Shaping an antibody against a bacterial SCP orthologue domain

The surface this antibody covers is a patch of helices and loops that mixes charged side chains with small nonpolar ones. It belongs to the bacterial SCP orthologue domain-containing protein from Actinomycetes.

Target sequence: MSNRRRIKVEAGRRALNDWRATDAPDRTTLATAVRYSLEELATRAPGNTVEVRVPPFGVTQCIAGPTHTRGTPPNVVETDADTWLALVTGALTWAQAVDAARVSATGTRSDLGEHLPLWP

Starting antibody Fv: VH: EVKLVESGGGLVKPGGSLKLSCAASGFTFDLFTMSWVRQTPEKRLEWVVSIEVDGKKNYLDSVKGRFTVSRDNARNILYLQMTSLRSEDTAMYFCARINIRGSPGPFGMKVWGAGTSVTVSS VL: DVLMTQTPLSLPVSLGDQASISCRSSQTLLDSNGNNYLDWFLQKPGQSPKLLIYKASNRASGVPDRFSGSGSGTDFTLKISRVEAEDLGVYYCFQSLHVPYTFGGGTKLEIK

The two are predicted to dock like this:
């Protein structure tokens, strides 16, 4: 099962708090925060309908629904670490991130708005 | 390096206009509430205006209707358009950024520029 | 408008002394979530203000642990456990709960 939790809650929360309050978070902080939040999303909304990519730190699949059908576009959300962490913490809304072109969301089922934020 | 650099100050007559700029670098600009704070010749600090991540603006009452804050998130610039300037607007104008991403309001203004001087004199 | 009253206006100290600066607000700065919207700044001569404490008691990153903030509601205190030369300057409190947001008048920390 791909829903295995590898990052402890304490470490993940610390990384998120450090990201919020640090001017230029280091790579380890970003990686831990991104991976923890992707694990949390996949836990709360399990499934394989949407792929969420946050390069270079991680990728997950989430959200219940039909699997990708041959000949239709896949459901992919791609964004950078700062944007992703802003979405999961509520510093940006999904609508704000889309309006600012900070998120690439392709496919008919790639709207994450009802699943975010994870930790207001 | 996290940095804020103000520009656009100068000497102007009462009733005149100036547009201040604050160029930001070294951080994700659009995730922070930004503020203008001024310091009078008497060394009093006055909060002037804040603009939040969602575009919400709050103004000091005495500048409302005369000053307009805006931000260009693509270029990482905060602006202050000042019109109908008065002698009491004479101050050093600082650009300031909060410490915590996504927080509303200007609590915890951690990053400051060096300021740009505005003198309103006949 | 919320009036912010700082005392003393001037605080002469010897290096190594403890210093204590008071800020009193004309309205409560405590919100319904239990947060006090009171910040402390230090301004050294010729410099812009530097954040020391936010939300009454939280030390900003890079601020030495000899600085501590306390208080709630309308009465707030900044303490410096052992004053060093780099601590000299003017201290301002700032409230950000009630628009318009307001600063105190300042307290000058200076050597005796």
């Amino acid at each position: 099962m791909s829903n295995r939790r590898r990052i402890k809650v304490e470490a993940g929360r610390r990384a998120l708090n450090d990201w919020r309050a640090t001017d230029a978070p280091d790579r380890t902080t970003l990686a831990t925060a991104v991976r923890y939040s992707l694990e949390e999303l996949a836990t709360r909304a399990p499934g394989n309908t949407v792929e969420v990519r946050v390069p270079p730190f991680g990728v997950t699949q989430c959200i219940a629904g039909p699997t990708h059908t041959r000949g239709t576009p896949p459901n992919v959300v791609e964004t950078d670490a700062d944007t992703w962490l802003a979405l999961v913490t509520g510093a940006l809304t999904w609508a704000q991130a889309v309006d600012a072109a900070r998120v690439s969301a392709t496919g008919t089922r790639s709207d994450l708005g009802e699943h975010l934020p994870l930790w207001p | 390096e996290v940095k804020l650099v103000e520009s656009g100050g100068g000497l102007v007559k009462p009733g005149g206009s100036l547009k201040l700029s604050c160029a930001a670098s070294g951080f994700t600009f659009d995730l922070f509430t930004m503020s203008w704070v001024r310091q009078t010749p008497e060394k009093r600090l006055e909060w002037v205006v804040s603009i939040e991540v969602d575009g919400k603006k709050n103004y000091l009452d005495s500048v409302k209707g005369r000053f307009t804050v805006s931000r260009d998130n693509a270029r990482n610039i905060l602006y202050l358009q000042m019109t109908s300037l008065r002698s009491e607007d004479t101050a050093m104008y600082f650009c300031a950024r909060i410490n915590i991403r996504g927080s509303p309001g200007p609590f915890g203004m951690k990053v400051w520029g060096a300021g740009t001087s505005v003198t309103v004199s006949s | 408008d919320v009036l912010m009253t700082q005392t003393p206006l001037s605080l002469p100290v010897s290096l190594g002394d403890q210093a204590s600066i008071s800020c009193r607000s004309s309205q409560t700065l405590l919100d319904s979530n239990g947060n006090n919207y009171l910040d402390w700044f230090l301004q050294k001569p010729g410099q812009s203000p530097k954040l020391l404490i936010y939300k009454a008691s939280n030390r900003a990153s890079g601020v030495p642990d000899r600085f501590s903030g306390s208080g709630s509601g309308t009465d707030f205190t900044l303490k410096i456990s052992r004053v060093e030369a780099e601590d000299l300057g003017v201290y301002y409190c700032f409230q950000s709960l009630h628009v318009p947001y307001t600063f105190g008048g300042g307290t000058k920390l200076e050597i005796k």

Nothing here is measured: all structures and changes in binding are computed. Antibody residues are marked VH or VL, and numbering runs sequentially along each chain.

At the start, VH Arg97 and Lys110 form salt bridges with target Asp23, which VH Val2 also touches. In CDR-H3, VH Ile100 rests against target Arg20, while VH Arg101 hydrogen-bonds to the backbone of target Trp19, Arg20, Thr22 and Asp23. CDR-H1 reaches target Trp19, Asp82, Ala86, Leu92 and Arg102. Each new design is built from and compared with the working design, the best so far.

What happens with the swaps VH Asp54Leu and Arg101Tyr?

Prediction: This design binds far worse, with no reliable placement on the target, and is dropped. VH Asp54 only grazes target Gln96, whereas VH Arg101 lies against target Trp19, Arg20 and Pro25 besides making its hydrogen bonds. Losing the arginine is the likelier cause, though the swaps are not separated.

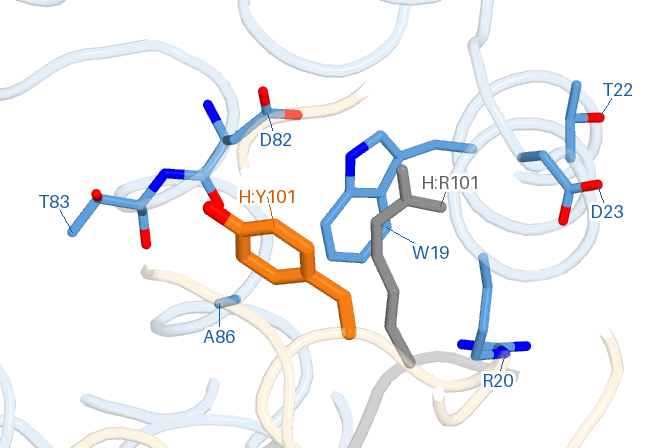
VH Arg101Tyr, with the old side chain gray, the new one orange, and target residues including Trp19, Arg20 and Asp23 blue. Each close-up shows one of several predicted models, with close polar atoms joined by dashes; the discussion ignores those that don't recur across predictions.

How does a design with VH Gly26Lys, Asp30Trp, Arg101Met and Ser103Asp fare?

Prediction: It is expected to bind much worse, so the starting design stays. No dependable complex emerges. Methionine is long like arginine, but its side chain cannot donate hydrogen bonds, and tryptophan cannot replace the salt bridge from VH Asp30 to target Arg102. Either loss could matter.

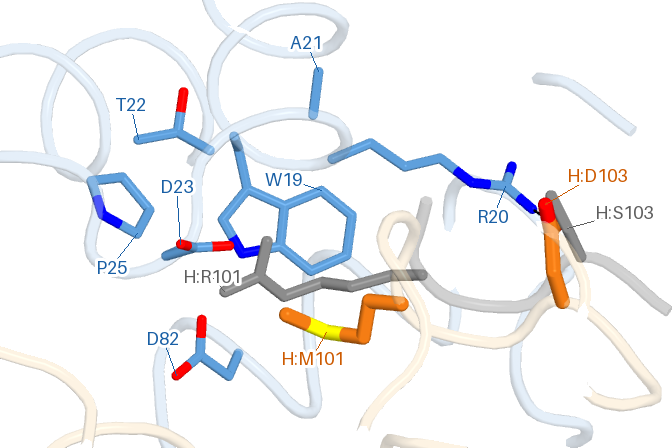
VH Arg101Met and Ser103Asp beside target Trp19, Arg20 and Asp23.

What follows from VH Asp30Trp, Val53Trp, Arg101Glu and Lys110Leu?

Prediction: Far worse binding is predicted, and the swaps are discarded. They remove the salt-bridging VH Asp30 and Lys110 and put an acid where VH Arg101 meets the target backbone. Repulsion from carbonyl oxygens and target Asp23 is plausible, but the new arrangement is too uncertain to tell.

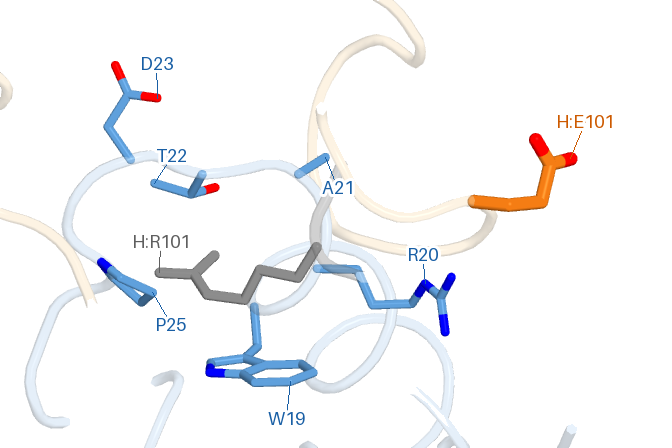
VH Arg101Glu laid onto the earlier design's pose, with target Trp19, Thr22 and Asp23.

What do VH Phe27Tyr, Thr28Asp, Asp30Ser and Leu31Val do together in CDR-H1?

Prediction: The antibody is predicted to bind better, and this becomes the working design. The salt bridge to target Arg102 moves from VH position 30 to Asp28, with VH Ser30 adding a hydrogen bond, while the threonine's bond to target Asp82 goes. VH Val31 sits against target Ala91, where leucine met Trp19, Ala86 and Leu92. VH Tyr27 makes no lasting contact. Elsewhere, VH Lys110 loses its salt bridge, VH Arg101 leaves target Pro25, and VH Ile100 gains target Ala21. A better overall fit may outweigh the losses, but no single swap can take the credit.

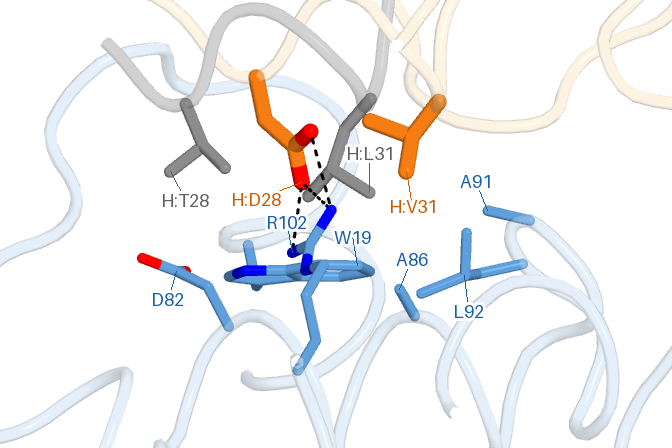
VH Leu31Val and Thr28Asp with target Asp82, Ala91, Leu92 and Arg102.

What comes of VH Tyr27Phe with Ser30Ile?

Prediction: This pair binds better in the model, and both swaps are kept. VH Ile30 trades the hydrogen bond to target Arg102 for contact with target Leu92, while the restored VH Phe27 just brushes target Asp23. With VH Asp28 already pairing with the arginine, position 30 may be more useful covering nonpolar surface.

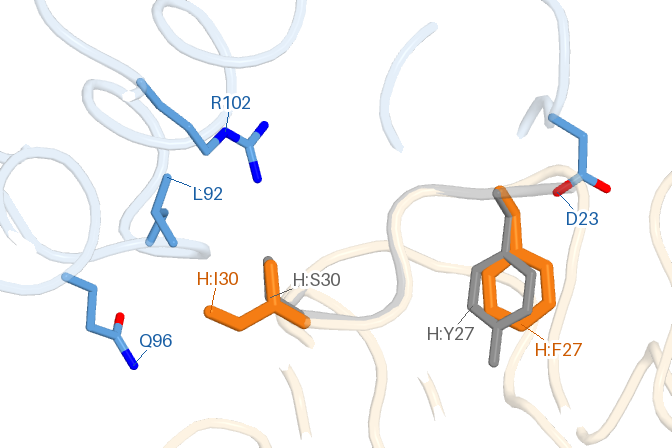
VH Ser30Ile and Tyr27Phe with target Asp23, Leu92 and Arg102.

What does VH Val53Tyr do alone?

Prediction: Better binding is expected, and the tyrosine joins the working design. Valine at this CDR-H2 position scarcely reaches target Ala91 and Gln96, whereas tyrosine settles against Ala91. The larger ring probably fills space that valine leaves open.

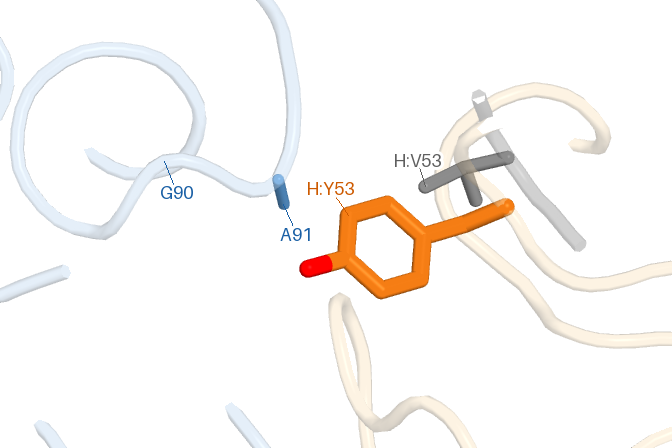
VH Val53Tyr next to target Gly90 and Ala91.

What if VH Asp28Thr and Val31Leu restore two starting residues?

Prediction: The design is predicted to bind far worse and is set aside. VH Thr28 hydrogen-bonds to target Asp82 and touches target Arg102, but the salt bridge is gone. VH Leu31 meets target Ala86 instead of Ala91, and VH Val2 leaves target Asp23. A new salt bridge from VH Arg101 to target Asp82 apparently does not compensate. The aspartate, the valine or both seem important.

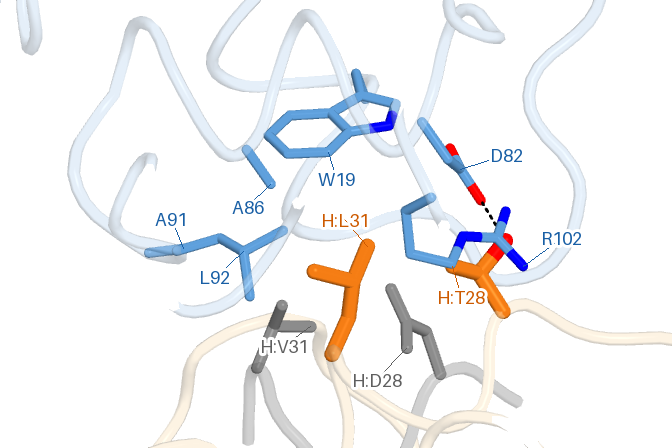
VH Val31Leu and Asp28Thr among target Asp82, Ala86, Ala91 and Arg102.

How do VH Tyr53His and Arg97Asn affect binding?

Prediction: It becomes much worse in the model, and neither swap stays. VH His53 still touches target Ala91 and adds hydrogen bonds to that residue's backbone and to target Gln96. However, the short, neutral VH Asn97 loses the salt bridge to target Asp23, and VH Val2 loses its contact there too. That is the likelier cost, although the histidine may contribute.

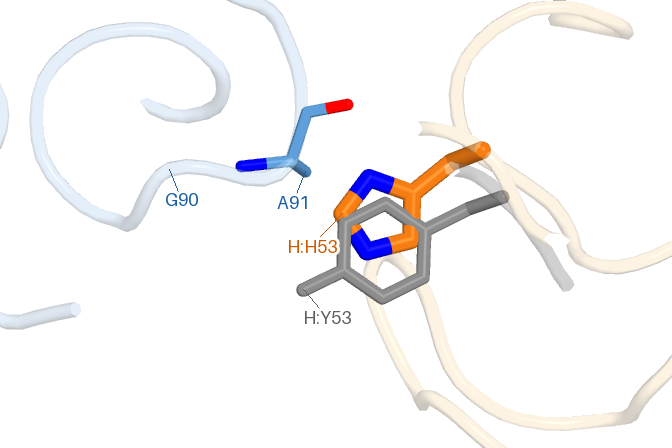
VH Tyr53His beside target Gly90 and Ala91.

What is the effect of VH Arg101Gly by itself?

Prediction: The antibody is predicted to bind far worse, with no trustworthy bound position, so arginine stays. Glycine removes the side chain that lies along target Trp19 and Arg20 and bonds to the neighbouring backbone, and it may also loosen CDR-H3. Here the loss traces to this one position.

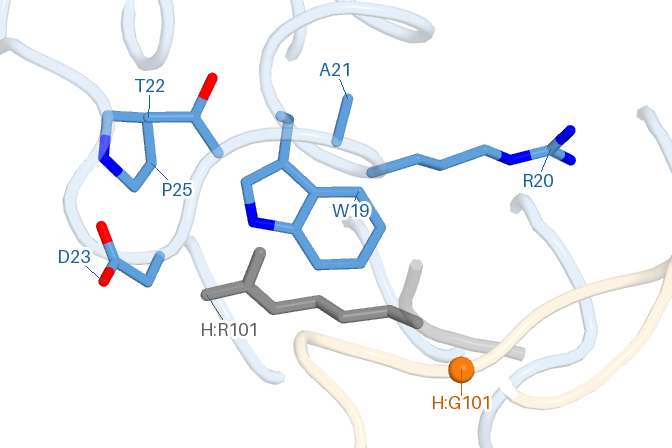
VH Arg101Gly with target Trp19, Arg20, Thr22 and Asp23.

What about VH Phe29Asp, Val31Leu and Tyr53Lys, plus VL Val99Leu?

Prediction: Modelled binding is far worse, and the working design stands. No clear complex forms to explain why. Both antibody residues resting on target Ala91 change. VH Phe29 and VL Val99 have no consistent target contact, though a charge replacing the usually buried phenylalanine could distort CDR-H1.

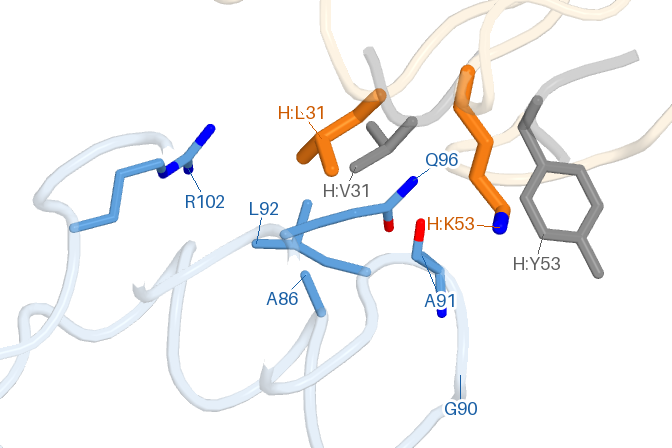
VH Val31Leu and Tyr53Lys near target Ala86, Ala91 and Leu92.

Where do VH Asp28Ser, Arg97Tyr, Ile100Ser and Arg101Lys lead?

Prediction: This design is expected to bind much worse and is not kept. Its placement is uncertain, but the swaps remove the charged partners of target Arg102 and Asp23 and shrink the side chain covering target Arg20 and Ala21. Keeping a positive charge at VH position 101 does not rescue the combination; lysine alone is untested.

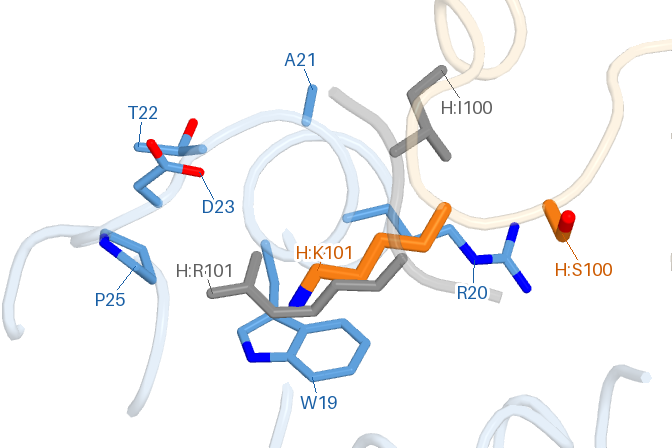
VH Arg101Lys and Ile100Ser with target Trp19, Arg20, Ala21 and Asp23.

How does VH Val31Trp do alongside Tyr53Asn?

Prediction: The pair is computed to bind far worse and is dropped. VH Trp31 spreads over target Asp82, Thr83, Ala86 and Leu92 but leaves Ala91. VH Asn53 hydrogen-bonds to that alanine's backbone in place of the ring's packing. Nonpolar cover of target Ala91 may count for more than touching additional residues.

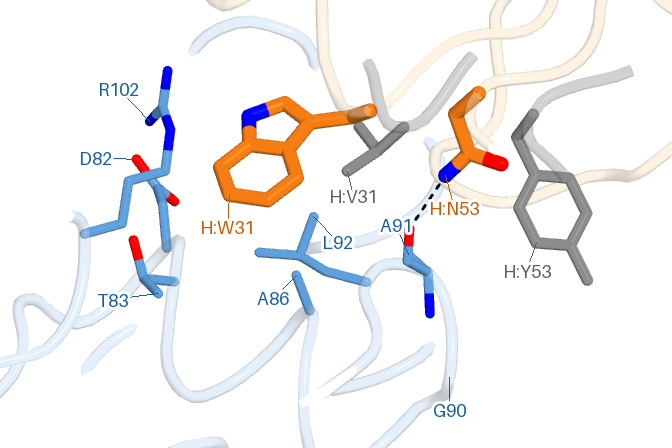
VH Val31Trp and Tyr53Asn with target Asp82, Ala86, Ala91 and Leu92.

What results from VH Asp28Glu, Tyr53Ile, Asn99Ile and Arg101Tyr?

Prediction: Much worse binding is expected, and none is carried forward. As in every design lacking VH Arg101, the antibody finds no convincing position. Tyrosine probably cannot reproduce arginine's spread of hydrogen bonds to the target backbone, though the other swaps may add to the loss.

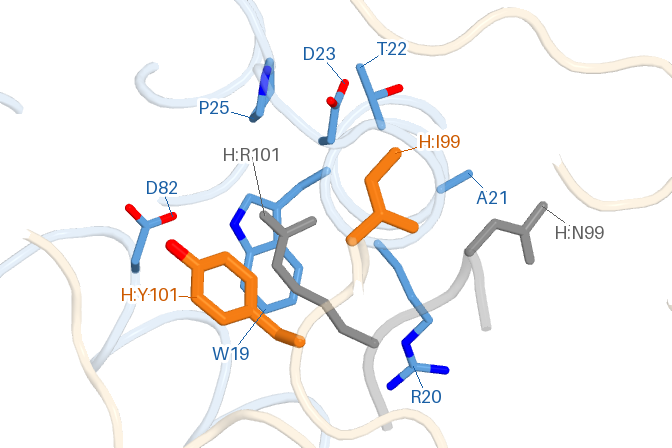
VH Arg101Tyr and Asn99Ile near target Trp19, Arg20, Ala21 and Asp23.

What does the single swap VH Asn99Asp change?

Prediction: The design binds far worse in the model, so asparagine stays. Both residues only skim target Arg20 and Ala21, and the contacts do not explain the result. The new charge might be costly to bury or might reshape CDR-H3.

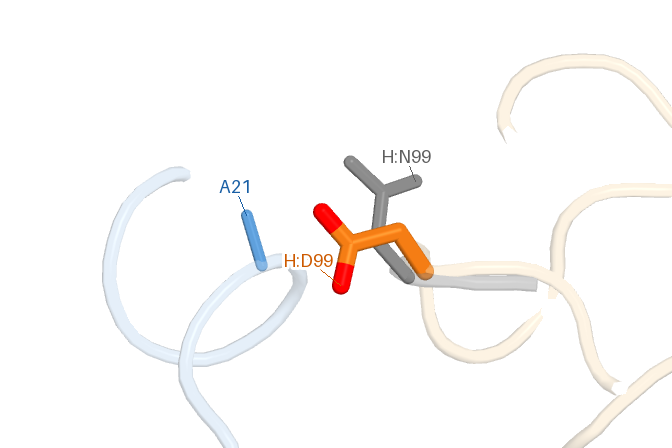
VH Asn99Asp beside target Ala21.

How does a design with VH Asp28Thr and Ile100Glu compare?

Prediction: It is predicted to bind far worse, leaving the working design unchanged. VH Thr28 again exchanges the salt bridge with target Arg102 for a hydrogen bond to target Asp82, which also pairs with VH Arg101. VH Glu100 still lies against target Arg20 and Ala21 but forms no salt bridge. Either the lost pairing or the unpaired charge could be responsible.

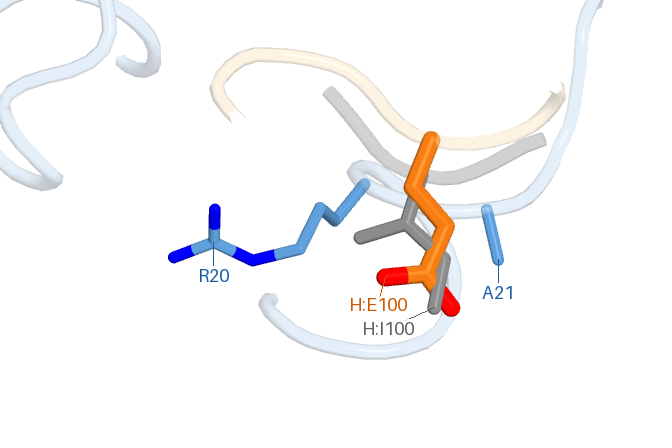
VH Ile100Glu against target Arg20 and Ala21.

The best design overall carries VH Thr28Asp, Asp30Ile, Leu31Val and Val53Tyr. It is predicted to bind far better than the start, with a confidently modelled interface.

Final sequence: VH: EVKLVESGGGLVKPGGSLKLSCAASGFDFIVFTMSWVRQTPEKRLEWVVSIEYDGKKNYLDSVKGRFTVSRDNARNILYLQMTSLRSEDTAMYFCARINIRGSPGPFGMKVWGAGTSVTVSS VL: DVLMTQTPLSLPVSLGDQASISCRSSQTLLDSNGNNYLDWFLQKPGQSPKLLIYKASNRASGVPDRFSGSGSGTDFTLKISRVEAEDLGVYYCFQSLHVPYTFGGGTKLEIK

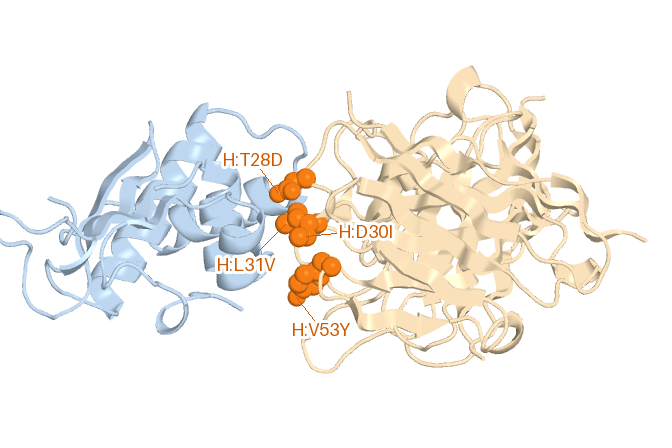
The whole final complex, with the target pale blue, the antibody pale orange and side chains that differ from the start as orange spheres.

For this target, the predictions favor arginine at VH 101, bonding to the backbone from target Trp19 to Asp23. They also favor complementary charges, VH Arg97 facing target Asp23 and VH Asp28 facing target Arg102, although these are only changed alongside other swaps. The preferred packing comes from VH Ile30 on target Leu92, compact VH Val31 and aromatic VH Tyr53 on target Ala91, and VH Ile100 on target Arg20 and Ala21. The predictions argue against removing VH Arg101 or placing aspartate at VH 99. Less directly, they disfavor breaking either salt bridge, enlarging VH 31, or putting an acid at VH 100, even when new contacts appear in exchange.